Minibinder mutations against a PIN domain-containing protein

The target is a PIN domain-containing protein. Its site is a largely helical, hydrophobic surface bordered by aspartates.

Target sequence: MKLPKKIIIDTNVPINANLANTPDKIPDNMVDCVYNCVAAIQHVITEKGLVIDSGGEIFKEYMHKLSLTGQNGLGNAFVKWVHDHQWSIPDSDRVEITKEGDSYKEFPNHDGLINFDISDRKFIAVANAHPEKPPILQSTDCKWWGWKDALKEVGVSVYFLCPEYVKEKYKEKIGL

Starting minibinder, 70 residues: EEEKEERREEKFLRAVRFFAKMAEDKNVLIFFAKNQGFEVSSSSSSSSDEYSIEVDIKLLIKFLKPILSQ

Co-folded model of the target and the binder:
Amino acid sequence: MKLPKKIIIDTNVPINANLANTPDKIPDNMVDCVYNCVAAIQHVITEKGLVIDSGGEIFKEYMHKLSLTGQNGLGNAFVKWVHDHQWSIPDSDRVEITKEGDSYKEFPNHDGLINFDISDRKFIAVANAHPEKPPILQSTDCKWWGWKDALKEVGVSVYFLCPEYVKEKYKEKIGL
Amino acid sequence: EEEKEERREEKFLRAVRFFAKMAEDKNVLIFFAKNQGFEVSSSSSSSSDEYSIEVDIKLLIKFLKPILSQ
Repeated sequence: MKLPKKIIIDTNVPINANLANTPDKIPDNMVDCVYNCVAAIQHVITEKGLVIDSGGEIFKEYMHKLSLTGQNGLGNAFVKWVHDHQWSIPDSDRVEITKEGDSYKEFPNHDGLINFDISDRKFIAVANAHPEKPPILQSTDCKWWGWKDALKEVGVSVYFLCPEYVKEKYKEKIGL
Repeated sequence: EEEKEERREEKFLRAVRFFAKMAEDKNVLIFFAKNQGFEVSSSSSSSSDEYSIEVDIKLLIKFLKPILSQ
């Protein structure tokens, strides 16, 4: 797996990386997924290339879904690292995004994205507003598999850490 | 899920499978080991492959020992 230096990390990535702390509970179809999430966190902490919004919306979601205390997982360590280092992130990698109703001004206009999940729009807005268009790392949210072509058309790249898992779950979703 | 009990043997094999995957990249393995509180620093100019094997064994002992004690 080869990742660029600058990346945006969806909250599910550190959540799934925490499963490495209980490897006896990792289902067979999640082994590669959990590994890739751990490797992505190792990469971003080592390269110091995390891209976030300047208003703290992404960090608030990390804090809401993960813990600075409790278990000693890599996902929680990632959030701790963000807490400790966010003000050392270059200004260009702390991207300004502007709330506009339920969305963001920087969220791209595309017919295929009208129903994109409101709660995830901040990640897309950050990617779209950043001059280098860093990819967003996604792990297990299979709905992003359905949006990937529309995102590509507007210049937003998604890197799926769990491609076999999300393909399978997406097929189940539309086949029902 | 929460009420679903797995046999000790299945838990053991899952943990072994995961650490076999982790061992494919020594940098990821060492990074995880540091998160677990293991000493991973070496001042030796010797082979890092022997060091990563030692780290892998320490991780296996930590995570497999409780399963075997059930």

All structures and binding effects here are computed, not measured. The binder's first helix lies along target Pro23 through Tyr35, its second reaches target Ile41, Ile45 and Leu74, and its third meets target Asn21, Pro23 and Asp24. Each candidate is built from and compared with the incumbent, the best design so far, and its mutations carry forward only if it takes over.

Candidate 1 pairs K11H with D25I. Binder Lys11, in helix 1, rests against target Asp24, while loop residue Asp25 grazes target Tyr35. Together the mutations are predicted to strongly disfavor binding. No reliable bound arrangement emerges, so contacts cannot explain the loss.

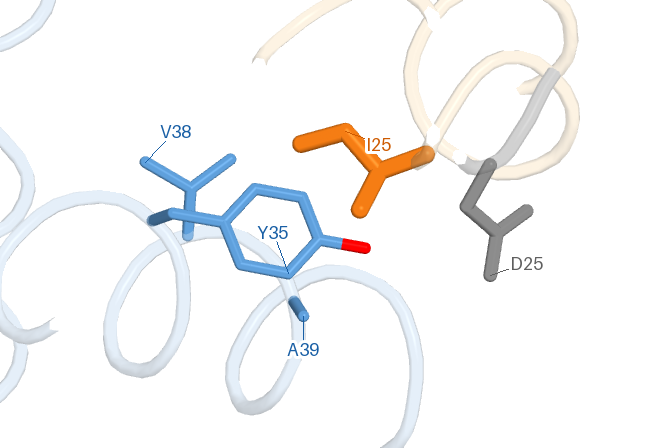
D25I laid onto the incumbent's pose near target Tyr35, Val38 and Ala39, with the old side chain gray, the new one orange and target residues blue. Throughout, dashed lines are the polar contacts of just the one model drawn; the text goes by what most predictions agree on, which may be fewer bonds.

Candidate 2 carries K21R and F38V. Binder Lys21, in helix 1, touches target Val31 and Tyr35 and salt-bridges Asp32; binder Phe38, in a loop, has no steady contact. With both in place, predicted binding is stronger, and this becomes the incumbent. Arg21 keeps the same partners, and binder Asp25 now hydrogen-bonds to target Tyr35. Arginine's broad charged group may suit this acidic edge, though F38V could also contribute.

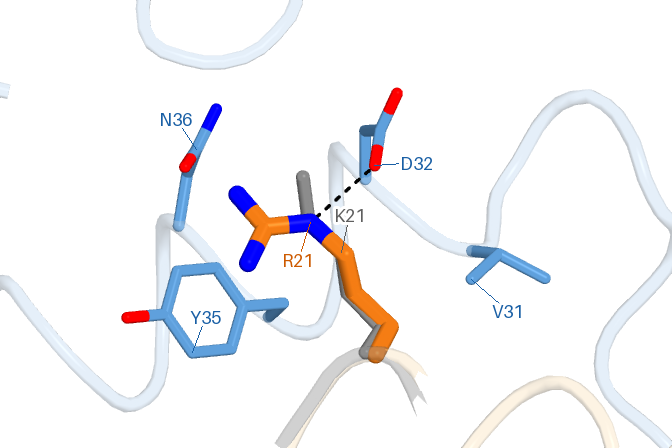
K21R with target Val31, Asp32 and Tyr35.

Candidate 3 combines K11Q, M22A and N35H. Binder Lys11 touches target Asp24, Met22 in helix 1 brushes target Tyr35 and Val38, and Asn35 in helix 2 meets target Leu74. The variant is dropped, with far worse predicted binding. Gln11 keeps its contact, Ala22 touches target Tyr35, and His35 adds target Ala77, while binder Asp25 stops packing against Tyr35. Lost methionine bulk is one possible cause.

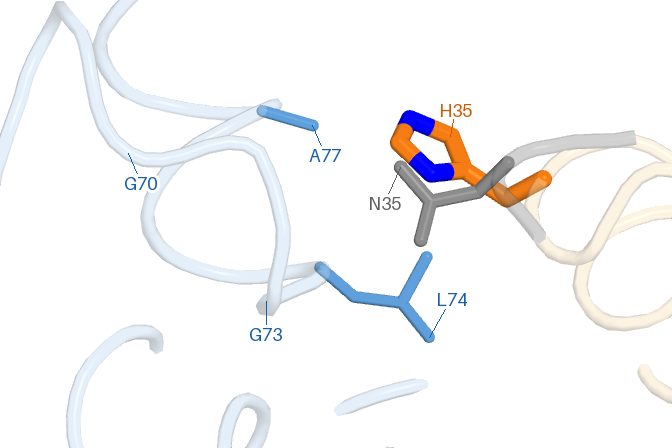
N35H with target Gly73, Leu74 and Ala77.

Candidate 4 pairs N35H, beside target Leu74, with R17K in helix 1, where the arginine salt-bridges target Asp28. Modelled binding comes out about equal, and the incumbent stays. Lys17 keeps the bridge and touches target Val31, and His35 still meets Leu74. Either positive side chain seems to serve, and N35H looks less likely to explain the previous loss.

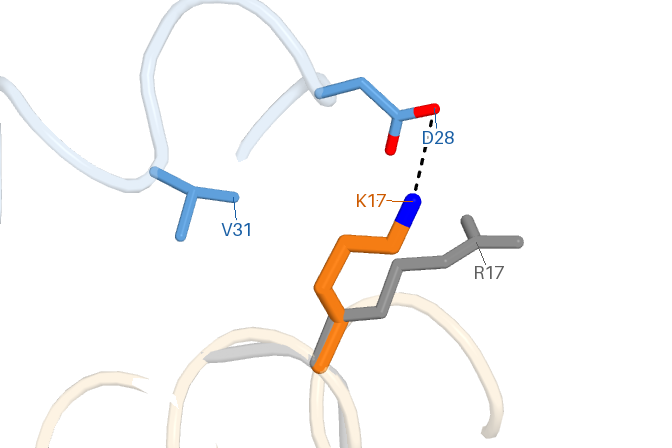
R17K with target Asp28 and Val31.

Candidate 5 joins R17K, opposite target Asp28, to F32Y in helix 2, where the phenylalanine rests on target Ala20. Set against the incumbent, it is a weaker predicted binder. The bridge persists, and Tyr32 reaches target Leu74 and hydrogen-bonds to the Ala20 backbone. However, binder Phe18 loses target Tyr35, and binder Phe63 loses target Asn21. Accommodating the hydroxyl may disturb neighboring packing.

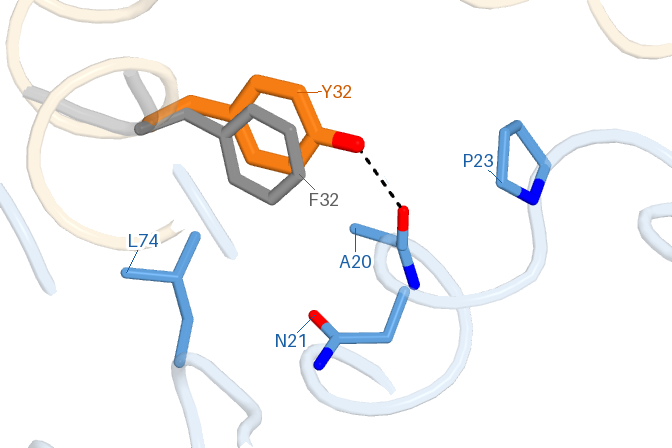
F32Y with target Ala20, Asn21 and Leu74.

Candidate 6 carries F18P and R21N. Binder Phe18 sits among target Ala20, Pro23, Ile26, Val34 and Tyr35, and binder Arg21 pairs with target Asp32. These helix 1 mutations heavily disfavor computed binding, leaving no dependable pose. Proline removes the aromatic ring and may distort the helix, while asparagine cannot form the salt bridge.

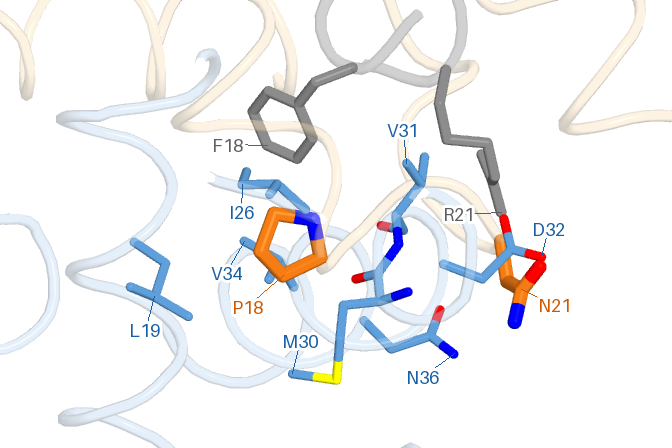
F18P and R21N overlaid on the incumbent's pose, with target Ile26, Val31, Asp32 and Val34.

Candidate 7 carries M22A and L29I. Binder Met22 lightly contacts target Tyr35 and Val38; binder Leu29, in helix 2, has no regular partner. With these in place, predicted binding is much weaker. Ala22 touches Tyr35 and Ile29 stays off the target. Binder Phe31 gains target Val38 and Ile45, and the hydrogen bond to target Asn21 passes from binder Gln36 to Asn35. M22A recurs in a large loss, suggesting that methionine supports the interface more than its light contacts imply.

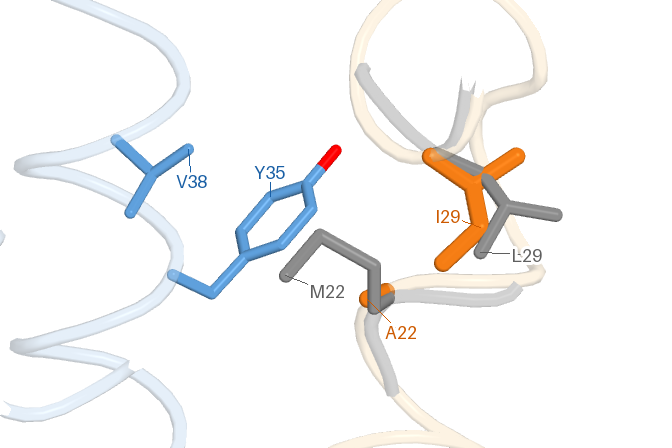
M22A and L29I with target Tyr35 and Val38.

Candidate 8 combines R14E and F31Y. Binder Arg14, in helix 1, lies against target Asp24, and Phe31, in helix 2, against target Ile41, Gln42 and Leu74. The variant is dropped, as it is expected to bind far worse. It cannot be placed reliably on the target. Glutamate may be repelled by the aspartates, and the tyrosine hydroxyl may fit poorly in a mostly nonpolar patch.

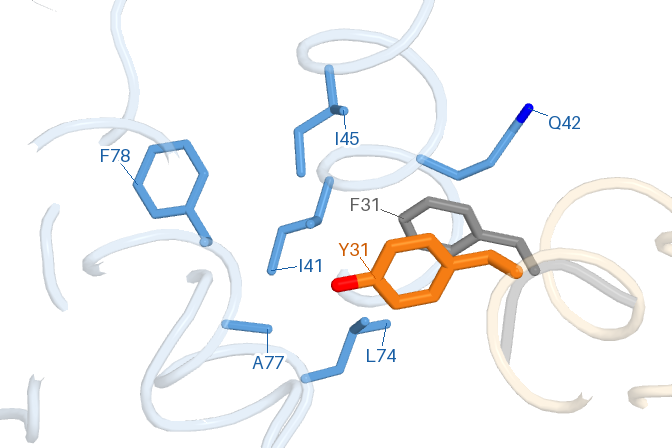
F31Y overlaid on the incumbent's pose, with target Ile41, Gln42, Ile45 and Leu74.

Candidate 9 combines K11Q, beside target Asp24, and M22A, beside target Tyr35 and Val38, with K62F, at a helix 3 lysine lacking steady target contact. Computed binding comes out far weaker. The bound arrangement is uncertain, but suspicion of M22A grows, although it has not been tested alone.

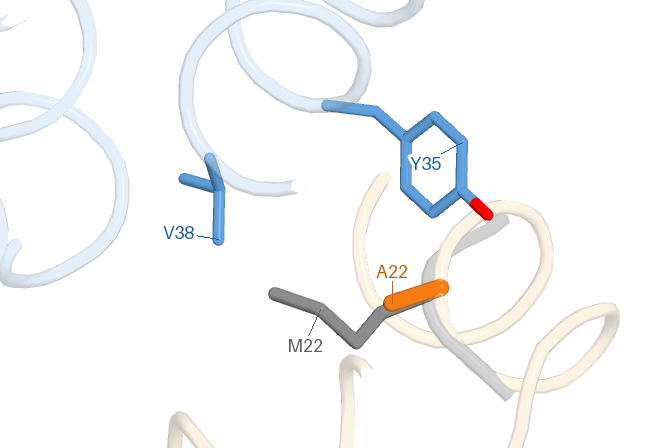
M22A with target Tyr35 and Val38.

Candidate 10 carries A15S, R21L and F63V. Binder Ala15 in helix 1 and Phe63 in helix 3 touch target Pro23, Phe63 also meets target Asn21, and Arg21 bridges to target Asp32. Against the incumbent, this is a weaker binder in the prediction. Ser15 hydrogen-bonds to the target Asp24 backbone, Leu21 packs without a salt bridge, and Val63 loses contact. Binder Arg14 takes over the target Asp28 bridge from Arg17. The lost charge and aromatic packing plausibly outweigh the new polar contacts.

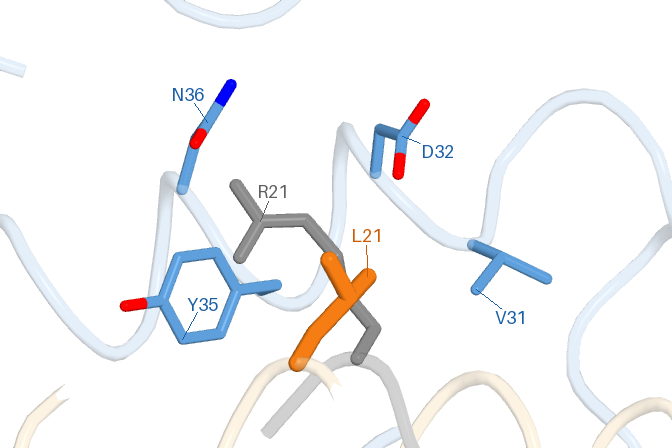
R21L with target Val31, Asp32 and Tyr35.

Candidate 11 combines R14L, D25A and I67K. Binder Arg14 and helix 3 residue Ile67 both touch target Asp24, and binder Asp25 hydrogen-bonds to target Tyr35. The set is predicted to sharply disfavor binding, and no trustworthy pose results. Losing the arginine and the hydrogen bond may both matter.

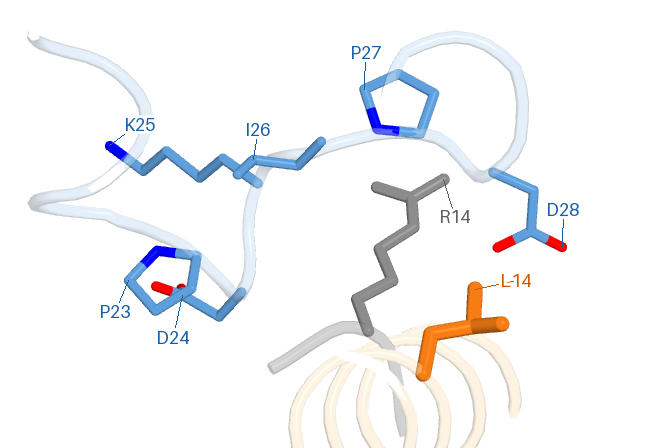
R14L overlaid on the incumbent's pose, with target Asp24, Ile26, Pro27 and Asp28.

Candidate 12 changes the same partners of target Asp24 and Tyr35 through R14P, D25S and I67A. With these in place, modelled binding is weaker. Pro14 only skims target Ile26, Asp28 and Val31, Ser25 grazes target Tyr35, and Ala67 has no steady contact. Binder Phe18 also loses target Pro23. The shorter side chains probably cover this edge less well.

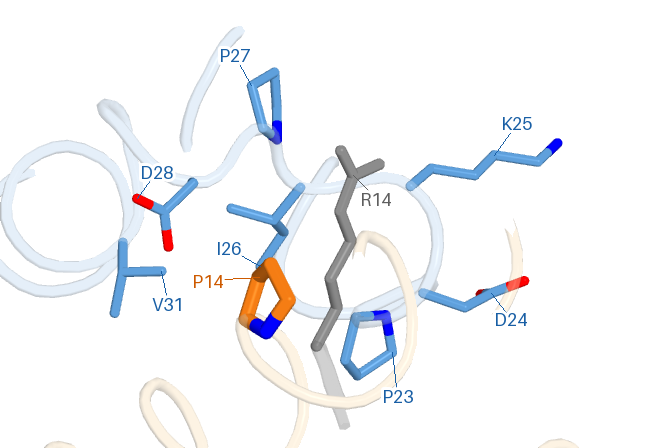
R14P with target Asp24, Ile26, Asp28 and Val31.

Candidate 13 carries K11Q, R17K and F19N, at helix 1 positions touching target Asp24, Asp28 and Pro23, respectively. The variant is a keeper, predicted to bind better, and becomes the incumbent. Gln11 and Lys17 keep their partners, while Asn19 loses contact and binder Asp25 releases target Tyr35. Binder Arg14, Ala15 and Phe18 gain target Pro27, Asp24 and Val31, respectively. Removing the ring may let the helix settle closer, but no mutation can be credited alone.

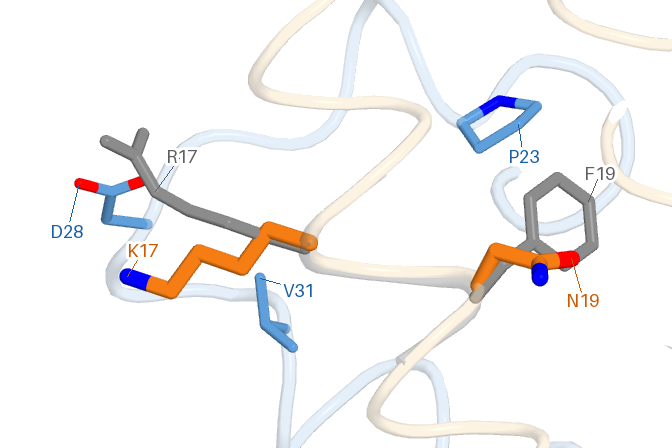
R17K and F19N with target Pro23, Asp28 and Val31.

Candidate 14 combines Q11D, F31M and Q36A. Binder Gln11 touches target Asp24; in helix 2, Phe31 contacts target Ile41, Gln42, Ile45 and Leu74, and Gln36 hydrogen-bonds to target Asn21. Predicted binding comes out much weaker. Asp11 scarcely reaches Asp24, Met31 misses both isoleucines, and Ala36 loses the hydrogen bond. Charge repulsion and thinner packing are both plausible causes.

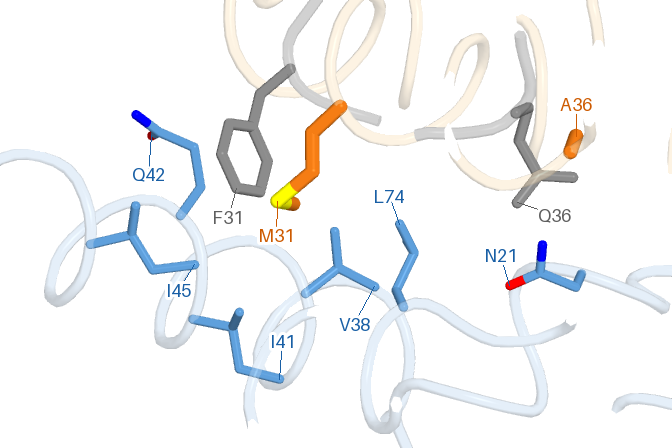
F31M and Q36A with target Asn21, Ile41, Ile45 and Leu74.

Candidate 15 pairs R14I with F31Y. Binder Arg14 lies along target Asp24, Ile26 and Pro27, and Phe31 occupies the patch around target Ile41 and Ile45. Compared with the incumbent, it is a far weaker predicted binder. Ile14 loses Pro27, and Tyr31 retains only target Gln42 and Leu74. As with methionine, losing the target isoleucines may be costly, though the missing arginine could share the blame.

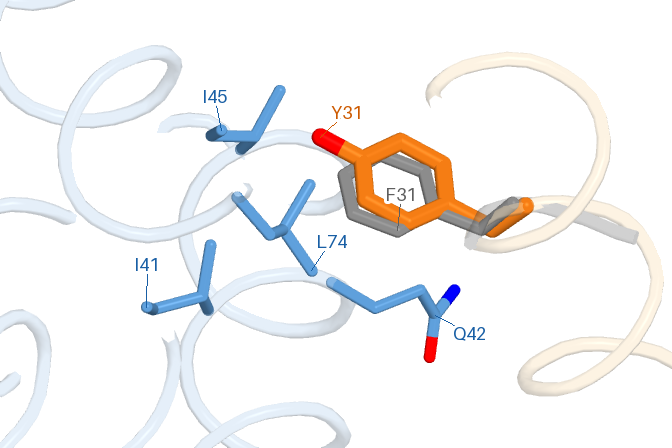
F31Y with target Ile41, Gln42, Ile45 and Leu74.

Candidate 16 carries K17R and R21M, at the residues bridging to target Asp28 and Asp32. The pair disfavors binding in the prediction. Arg17 only brushes Asp28, which pairs with binder Arg14 instead, and Met21 packs against target Val31, Asp32 and Tyr35 without a salt bridge. As with leucine, nonpolar bulk seems a poor substitute for charge here.

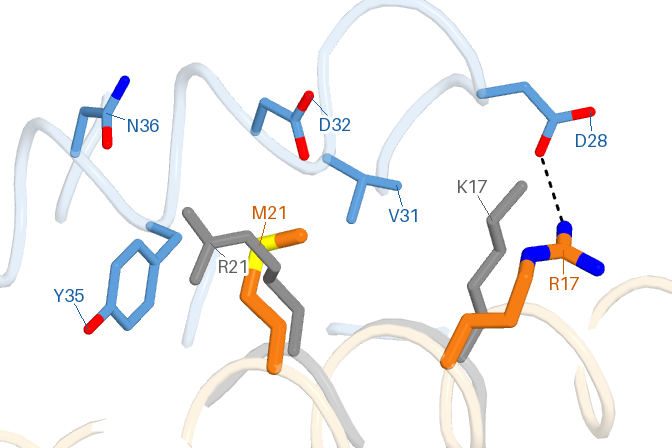
R21M and K17R with target Asp28, Val31, Asp32 and Tyr35.

The best design overall is candidate 13, carrying K11Q, R17K, F19N, K21R and F38V. It is predicted to bind better than the starting design, with a confidently modelled interface.

Final sequence: EEEKEERREEQFLRAVKFNARMAEDKNVLIFFAKNQGVEVSSSSSSSSDEYSIEVDIKLLIKFLKPILSQ

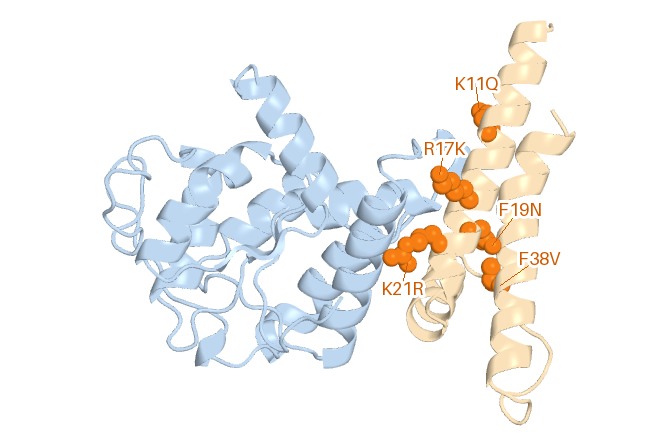
The final complex, with the target pale blue, the binder pale orange and side chains that differ from the start as orange spheres.

The predictions favor a hydrophobic center with positive charge along its acidic edge, though every preference is inferred from grouped mutations. The center calls for binder Phe18 between target Pro23 and Tyr35, Phe31 against target Ile41, Ile45 and Leu74, Phe32 on target Ala20, and the long Met22 beside target Tyr35 and Val38. The edge suits binder Arg14 near target Asp24, lysine or arginine at binder position 17 for target Asp28, and a positive residue, apparently best arginine, at binder position 21 for target Asp32. Binder Gln36 adds a hydrogen bond, and binder Phe63 and Ile67 add packing, while binder positions 19 and 38 need no aromatic ring.

The predictions disfavor designs that put acidic residues at binder positions 11 or 14, replace Arg14, neutralize position 21, shorten Met22 or introduce proline into helix 1. They also argue against tyrosine or methionine at binder position 31 and tyrosine at 32, where a new hydrogen bond does not appear to repay the lost packing.